The target is a PAS domain-containing protein from Alphaproteobacteria.

Target sequence: MMAAVAKPFELFEATIAHRAFLDLDPDAPDFGFFRPLLQYWTDRRGVRVAPARADLDPLELPPALLPHVLLIDVEHDPVDFRYRLAGTAADTIHGQSLKGVRILDLRPEPFARTLHVDLVRMTADLAVQFTELSFTNREDKTRRYRVLRLPLCDETGRLTMILVLADHGAITR

Starting minibinder sequence: MKKKKFVIILVPERKPGKATAYILEYDEDGDLSKISPIPNFDDDDLERLVKELAKDDNVEIEIIRL

Predicted starting complex, target first:
């Protein structure tokens, strides 16, 4: 039988080992996948802490990034987070359609809690996040998954959305 | 009148006549709601997709060839 196409790795069934915040070094070779989005976001925000959603047009991004983009709605009073948009690569890795799903309802539960903590942190500091998640799939292989998270704010400077780019290709390669 | 919009971005692949199609679906409020890649996409695939989408009078289609 001919060799099978590489199977997507489903985070939904993974065991979470570790999450780290990484230094944001846009010139590092390992940052190349993320660089076009960070540069675009930086250009759009200008002198503000963050741009608004309306400042961004997905057609101005390299198309190959789009399946790896997610957008998270931020709710306040009380704080909560819900996917507004997820590219199909993200849906595949999570084993479900993510649009409309609360972050705290993601599986596995430790992943959801870790992500929620990181997003709560952004509501306070409005800082760019570059993180790495280490996890073990059902075949007992350890994988590393890097994600760039960028705040989007309204005209008063309050966090309204979080723009996410995840390197799902590193998981499925 | 509010319509759903599809933007189909065609990026040429190495194989002649093939592209990767990036299909962006916008809802009636103008919000981007779905992004789907389709590899190995040719002109016959495009014709079929456009005909299928055009069955709904409330759909707008834009094609961008890169």
């Amino acid at each position: 039988m001919m060799a099978a196409v590489a199977k997507p790795f489903e985070l939904f069934e993974a065991t979470i080992a570790h999450r780290a915040f990484l230094d944001l070094d846009p010139d590092a070779p390992d940052f190349g996948f993320f660089r076009p989005l960070l540069q675009y976001w930086t250009d759009r925000r200008g002198v503000r802490v963050a741009p608004a959603r309306a400042d961004l047009d997905p057609l101005e991004l390299p198309p190959a990034l789009l399946p790896h983009v997610l957008l998270i709605d931020v709710e306040h009073d009380p704080v909560d987070f819900r996917y507004r948009l997820a590219g199909t690569a993200a849906d595949t890795i999570h084993g479900q359609s993510l649009k409309g799903v609360r972050i705290l309802d993601l599986r596995p539960e430790p992943f959801a809690r870790t992500l929620h903590v990181d997003l709560v942190r952004m509501t306070a500091d409005l800082a760019v996040q570059f993180t790495e998640l280490s996890f073990t799939n059902r075949e007992d292989k350890t994988r590393r998954y890097r994600v760039l998270r960028l705040p989007l704010c309204d005209e008063t400077g309050r966090l309204t959305m979080i723009l996410v780019l995840a390197d799902h290709g590193a998981i499925t390669r | 009148m509010k319509k759903k919009k599809f933007v189909i971005i065609l990026v040429p692949e190495r194989k002649p006549g093939k592209a990767t199609a990036y299909i962006l679906e916008y809802d009636e409020d103008g919000d981007l709601s779905k992004i789907s890649p389709i590899p190995n996409f040719d002109d016959d695939d495009l014709e079929r997709l456009v005909k299928e989408l055009a069955k709904d009078d409330n759909v707008e289609i834009e094609i961008i060839r890169l």

All structures and effects on binding described here are computed predictions, not measurements.

## Step 1: Positions 31 and 32

What does Asp31Gln/Leu32Val, in a loop of the binder, do?

It scores far below the starting design, which remains the baseline. Originally, Asp31 forms a salt bridge with the target's Arg84, and Leu32 rests against its Pro58 and Leu85. The variant cannot be placed reliably on the target. Removing the charge or shortening the nonpolar side chain could be responsible, but this step does not separate them.

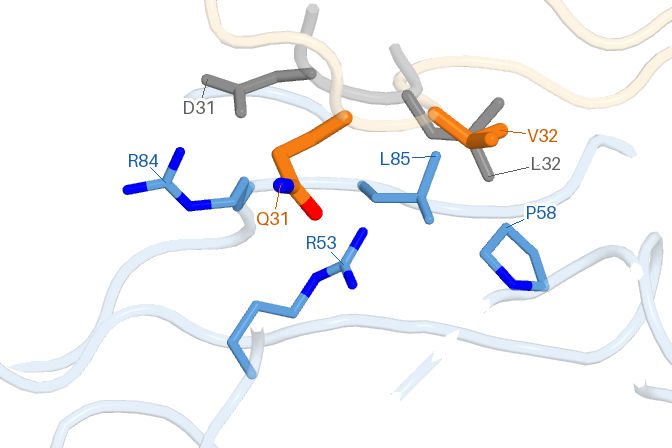
Asp31Gln/Leu32Val overlaid on the baseline pose, with old side chains gray, new ones orange, and target Arg53, Pro58, Arg84 and Leu85 blue. In every panel, a dashed line is a polar contact in that particular model; only those that persist from model to model count as bonds in the text.

## Step 2: Position 35

How does Ile35Asn, in the binder's third strand, fare?

It is predicted to be strongly deleterious and is dropped. Ile35 packs against target Leu66 and Leu85, while its backbone hydrogen-bonds to that of target Thr88. With asparagine, no dependable binding arrangement emerges. Asparagine is similar in size and could make the same backbone bond, so the likely problem is a polar amide facing leucines.

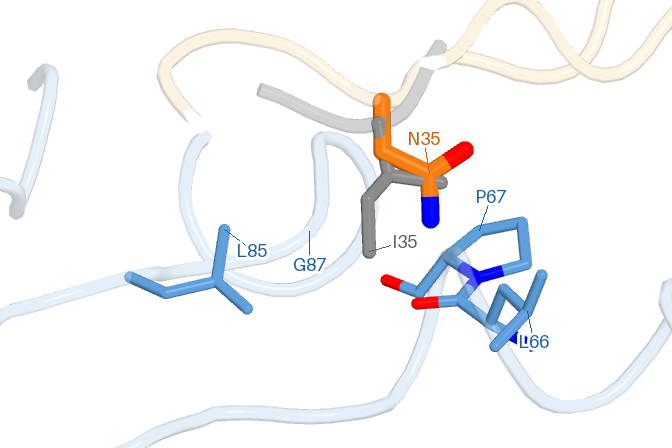
Ile35Asn overlaid on the baseline pose, with target Leu66, Pro67, Leu85 and Gly87.

## Step 3: Positions 11 and 35

What happens when Val11Trp/Ile35Tyr puts aromatic rings on the binder's first and third strands?

The pair is predicted to impair binding severely and is discarded. In the baseline, Val11 meets target Pro63, and Ile35 meets target Leu66 and Leu85; the variant's placement is uncertain. The rings may be too bulky for sites that suit compact, branched side chains, though neither mutation can be blamed individually.

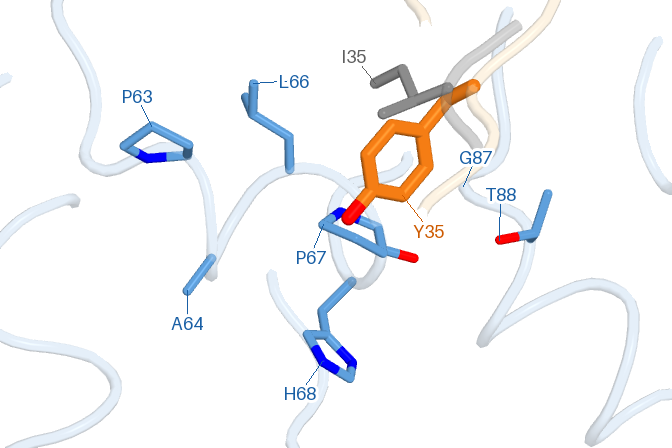
Ile35Tyr overlaid on the baseline pose, with target residues including Leu66, Pro67 and Thr88.

## Step 4: Position 37

What is the effect of Pro37Ala in the binder's third strand?

It is predicted to improve binding and becomes part of the baseline. Pro37 packs against target Pro67 and Thr88, which alanine only grazes, while binder Leu24 gains packing against target Pro58. Since local contact shrinks, the benefit may come from releasing proline's constraint on the backbone and letting the strands settle differently.

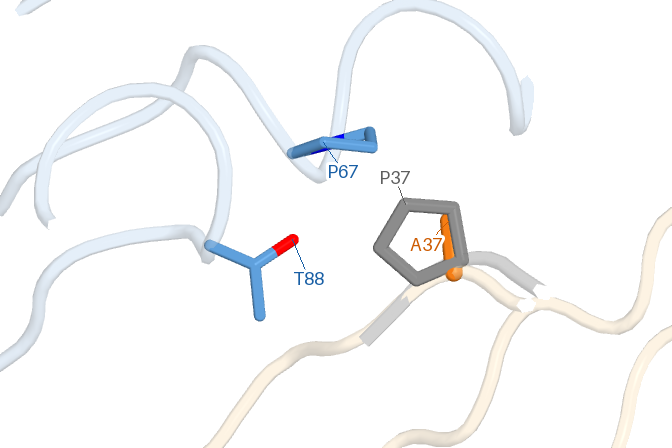
Pro37Ala beside target Pro67 and Thr88.

## Step 5: Positions 22 and 35

How does the binder respond to Tyr22Asp/Ile35Asn?

It scores far below the new baseline, so neither mutation is kept. Tyr22, on the second strand, covers target Pro63, Ala64 and Pro67, and Ile35 covers target Leu66 and Leu85. With polar groups offered to these nonpolar residues, no convincing complex is predicted. Ile35Asn is already very damaging alone in step 2, so the cost of Tyr22Asp is unknown.

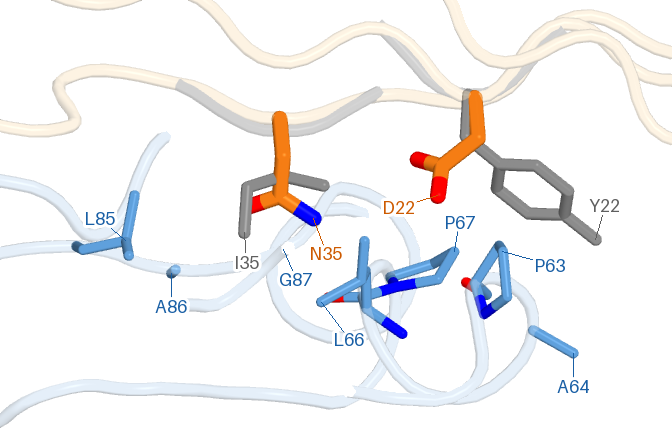
Tyr22Asp/Ile35Asn overlaid on the baseline pose, with target residues including Pro63, Ala64, Leu66, Pro67 and Leu85.

## Step 6: Positions 26 and 66

What comes of Tyr26Trp/Leu66Lys, in the binder's second strand and at its C-terminus?

The pair is predicted to be beneficial, and both mutations join the baseline. Tyr26 only brushes target Pro58 and Leu59, whereas tryptophan packs against Leu59. The binder's Leu66 rests on target Pro63, a contact that lysine mostly gives up. The larger ring's reach is a plausible source of the gain, but lysine may also suit the chain's end, and neither is tested alone.

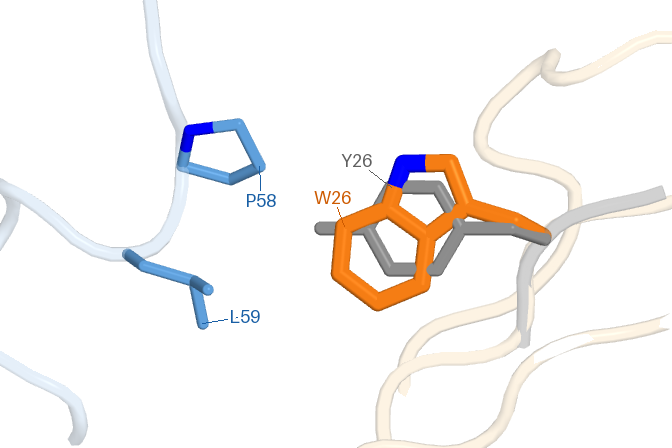
Tyr26Trp beside target Pro58 and Leu59.

## Step 7: Position 33

Where does Ser33Gln, in the third strand, leave the binder?

It scores about level with the baseline and is not adopted. Serine scarcely reaches target Leu85 and Lys99, while the longer glutamine hydrogen-bonds to Lys99. Binder Leu24 also gains packing against target Leu59, but binder Asp31 loses its salt bridge to target Arg84. These changes may offset one another.

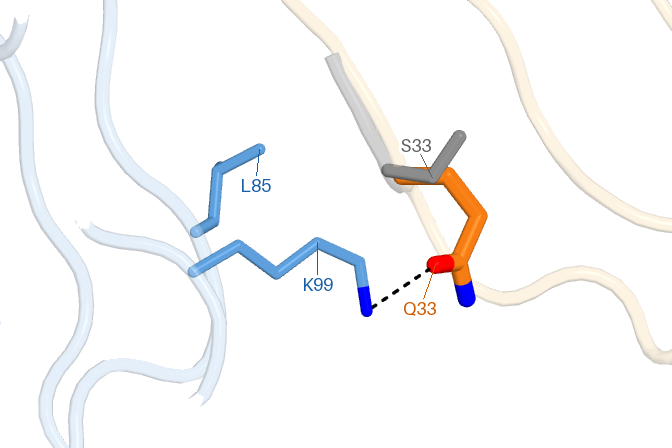
Ser33Gln beside target Leu85 and Lys99.

## Step 8: Position 34

What about Lys34Arg, next along the same binder strand?

It is predicted to be neutral, and the baseline stands. Both side chains make only glancing contact with target Leu85. The positive charge is preserved, and arginine apparently finds no new partner.

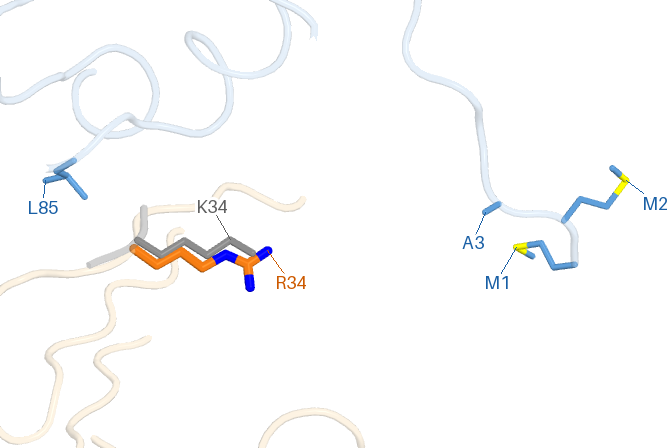
Lys34Arg with target Met1, Met2, Ala3 and Leu85.

## Step 9: Positions 33 and 34

How do the neighbouring binder mutations Ser33Gln/Lys34His perform together?

They score about the same as the baseline and are set aside. Gln33 again hydrogen-bonds to target Lys99, and His34, like lysine, just skims target Leu85. The added bond may be worth little because both partners could otherwise bond to water.

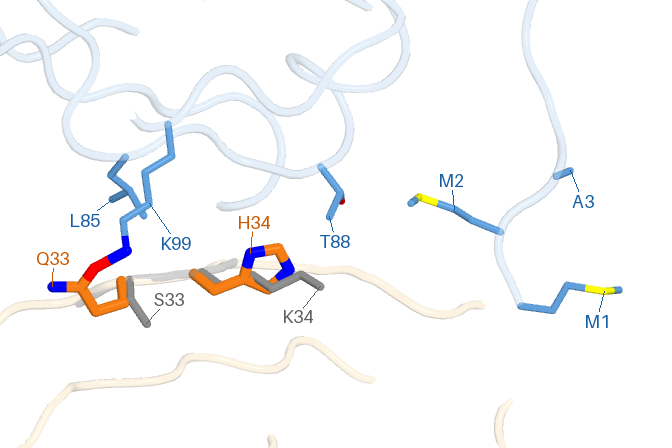
Ser33Gln/Lys34His with target residues including Leu85, Thr88 and Lys99.

## Step 10: Position 18

What does Lys18Tyr do in a binder loop?

Predicted binding is essentially unchanged, so Lys18 stays. Neither residue keeps up contact with the target, which probably explains why exchanging a charge for a ring matters so little.

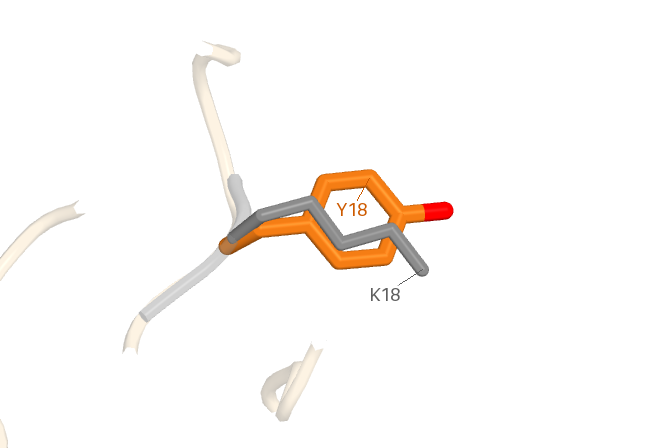
Lys18Tyr, with no target residue near enough to draw.

## Step 11: Positions 33 and 37

What follows from Ser33Asp/Ala37Pro in the binder's third strand?

The pair is predicted to impair binding and is rejected. Asp33 turns serine's faint contact with target Lys99 into a salt bridge. Ala37 packs against target Pro67 in this baseline, and proline adds target Thr88. However, binder Ile35 loses its backbone hydrogen bond to Thr88. Together with step 4, this suggests that proline holds the strand in a less suitable shape, although Asp33 may contribute.

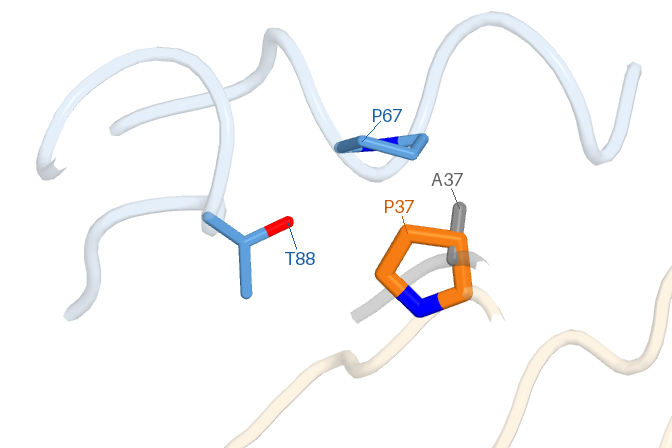
Ala37Pro beside target Pro67 and Thr88.

## Step 12: Positions 34 and 52

How does the binder fare with Lys34His/Glu52Asp?

The combination is predicted to be neutral and is not retained. His34 keeps a light touch on target Leu85 and adds an equally light one on target Thr88. Position 52, in the binder's first helix, has no lasting target contact with either acid. Both sites appear peripheral.

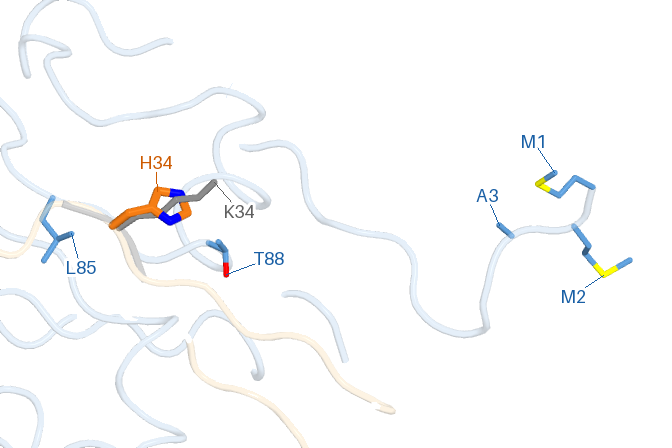
Lys34His with target Met1, Met2, Ala3, Leu85 and Thr88.

## Step 13: Positions 22 and 24

What happens with Tyr22Ile/Leu24Val on the binder's second strand?

The variant scores below the baseline and is dropped. Ile22 retains tyrosine's packing against target Pro63 and Pro67 but trades target Ala64 for Leu66. Leu24 sits against target Pro58 and Leu66, whereas valine hardly reaches them or Leu59. Both replacements are nonpolar, so reduced size and altered shape are the likely costs, with each mutation's share unresolved.

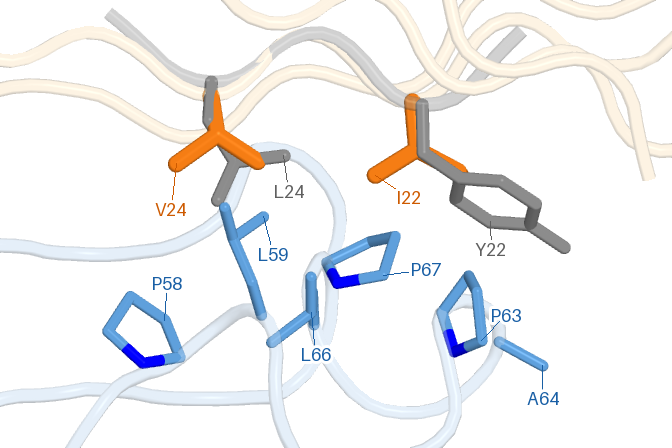
Tyr22Ile/Leu24Val with target Pro58, Leu59, Pro63, Ala64, Leu66 and Pro67.

## Step 14: Position 41

What is the result of Phe41Val in a binder loop?

It scores on a par with the baseline, which keeps Phe41. Neither side chain consistently touches the target. Binder Ala37 loses its packing against target Pro67, suggesting that this small contact contributes little.

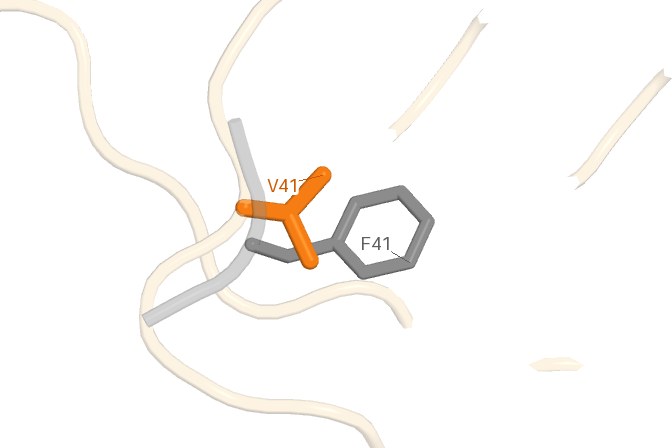
Phe41Val, with no target residue close enough to show.

## Step 15: Positions 33 and 55

How does Ser33Gln/Lys55Ala affect the binder?

Its predicted effect is neutral, and the baseline is unchanged. As in step 7, Gln33 hydrogen-bonds to target Lys99 and Leu24 picks up target Leu59, while Asp31 loses its salt bridge with target Arg84. Position 55, in the first helix, makes no persistent target contact before or after, so the same trade seems to be at work.

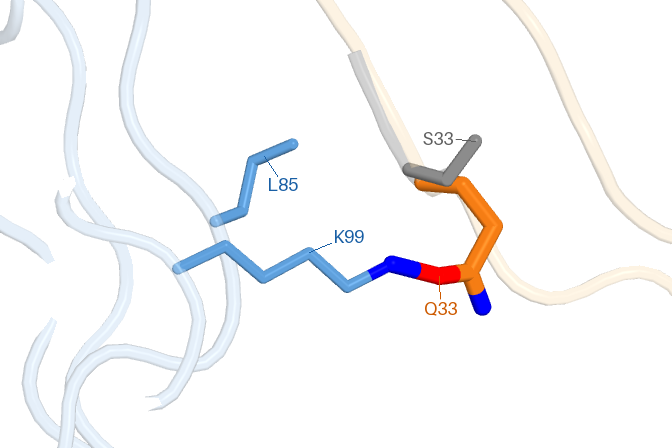
Ser33Gln with target Leu85 and Lys99.

## Step 16: Position 32

What does the binder loop mutation Leu32Gln bring?

It is predicted to be strongly deleterious, so Leu32 stays. Glutamine still lies against target Pro58 and Leu85, so the contacts alone do not explain the drop. Its amide probably gives up water without finding hydrogen-bond partners on these nonpolar side chains, a penalty that leucine avoids.

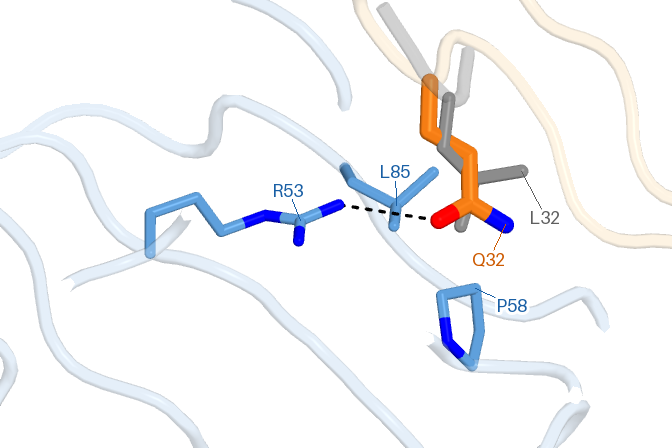
Leu32Gln with target Arg53, Pro58 and Leu85.

## Step 17: Positions 33 and 34

How does Ser33Pro/Lys34Ser play out in the binder's third strand?

It scores far below the baseline and is discarded. The variant has no trustworthy placement, yet the original contacts are slight: Ser33 with target Leu85 and Lys99, and Lys34 with Leu85. Other replacements are tolerated at both positions, so suspicion falls on proline distorting the backbone between binder Leu32 and Ile35. An effect of Lys34Ser cannot be excluded.

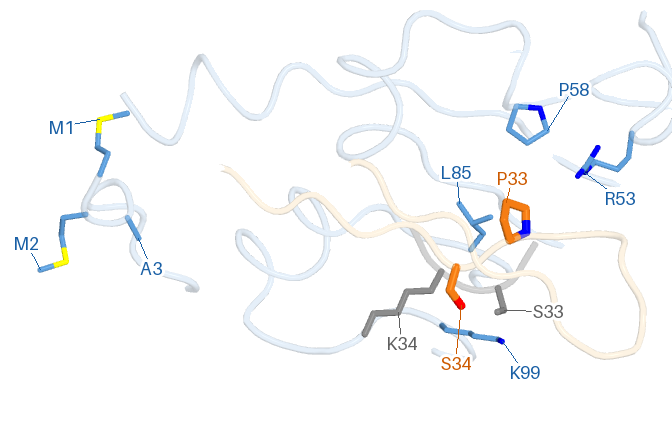
Ser33Pro/Lys34Ser overlaid on the baseline pose, with target residues including Pro58, Leu85 and Lys99.

## Step 18: Position 34

What does Lys34His do to the binder by itself?

It is predicted to be neutral and is not carried forward. Lysine grazes target Leu85, and histidine grazes both Leu85 and Thr88. In agreement with steps 9 and 12, a full positive charge seems unnecessary here.

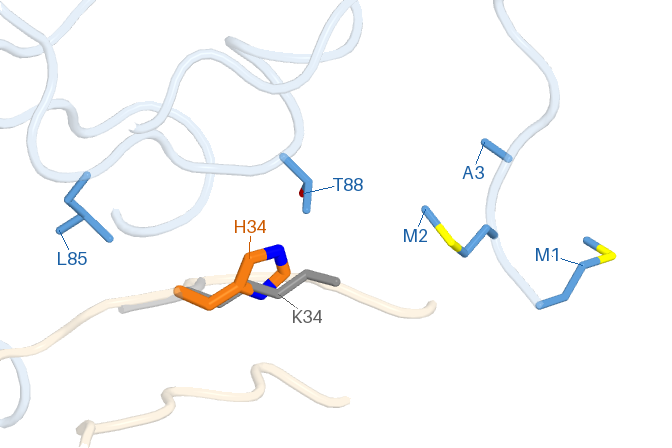
Lys34His alongside target Met1, Met2, Ala3, Leu85 and Thr88.

## Step 19: Position 24

How does Leu24Gln fare in the binder's second strand?

It is predicted to impair binding greatly, and the baseline keeps Leu24. Leucine nestles against target Pro58 and Leu66, whereas the glutamine variant yields no reliable bound structure. A polar amide probably suits this hydrophobic patch poorly. With step 13, this suggests that the site needs both nonpolar character and sufficient reach.

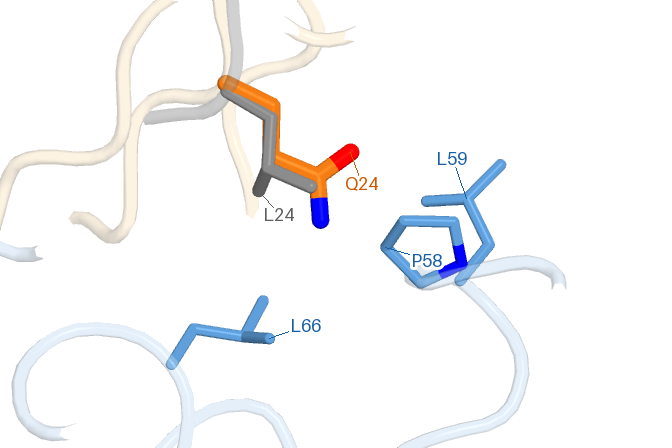
Leu24Gln overlaid on the baseline pose, with target Pro58, Leu59 and Leu66.

## The design and its interface

Which design comes out best?

The baseline set in step 6 does. It carries Tyr26Trp/Pro37Ala/Leu66Lys, scores above the starting design and has a confidently predicted interface.

Final sequence: MKKKKFVIILVPERKPGKATAYILEWDEDGDLSKISAIPNFDDDDLERLVKELAKDDNVEIEIIRK

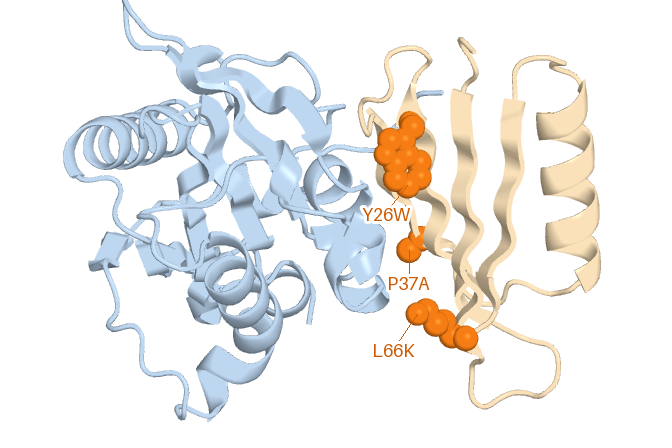
The whole final complex, with the target pale blue, the binder pale orange and the side chains of Tyr26Trp/Pro37Ala/Leu66Lys as orange spheres.

What does this target want from a binder?

The predictions favor a nonpolar face of strands and an adjoining loop, fitted to the target's prolines and leucines. The clearest preferences are for aliphatic side chains: binder Leu24 against target Pro58 and Leu66, Leu32 against Pro58 and Leu85, and Ile35 against Leu66 and Leu85, with its backbone bonded to target Thr88.

Around these, binder Tyr22 spreads its ring over target Pro63, Ala64 and Pro67. Binder Ile9 and Val11 also meet Pro63, while Val7 and Trp26 meet target Leu59. Large aromatics appear suitable at positions 22 and 26, though that evidence comes from paired mutations. Binder Ser36 rests against target Thr88, and alanine is preferred to proline at position 37. Polar side-chain contacts seem less decisive: binder Asp31 pairs with target Arg84, but some neutral variants lose that bridge, and reaching target Lys99 brings no net predicted gain.

The predictions argue most clearly against polar amides at binder positions 24, 32 and 35 and against proline at 37. With less certainty about the individual cause, they also disfavor proline at 33, smaller side chains at 22 and 24, and bulky rings at 11 and 35.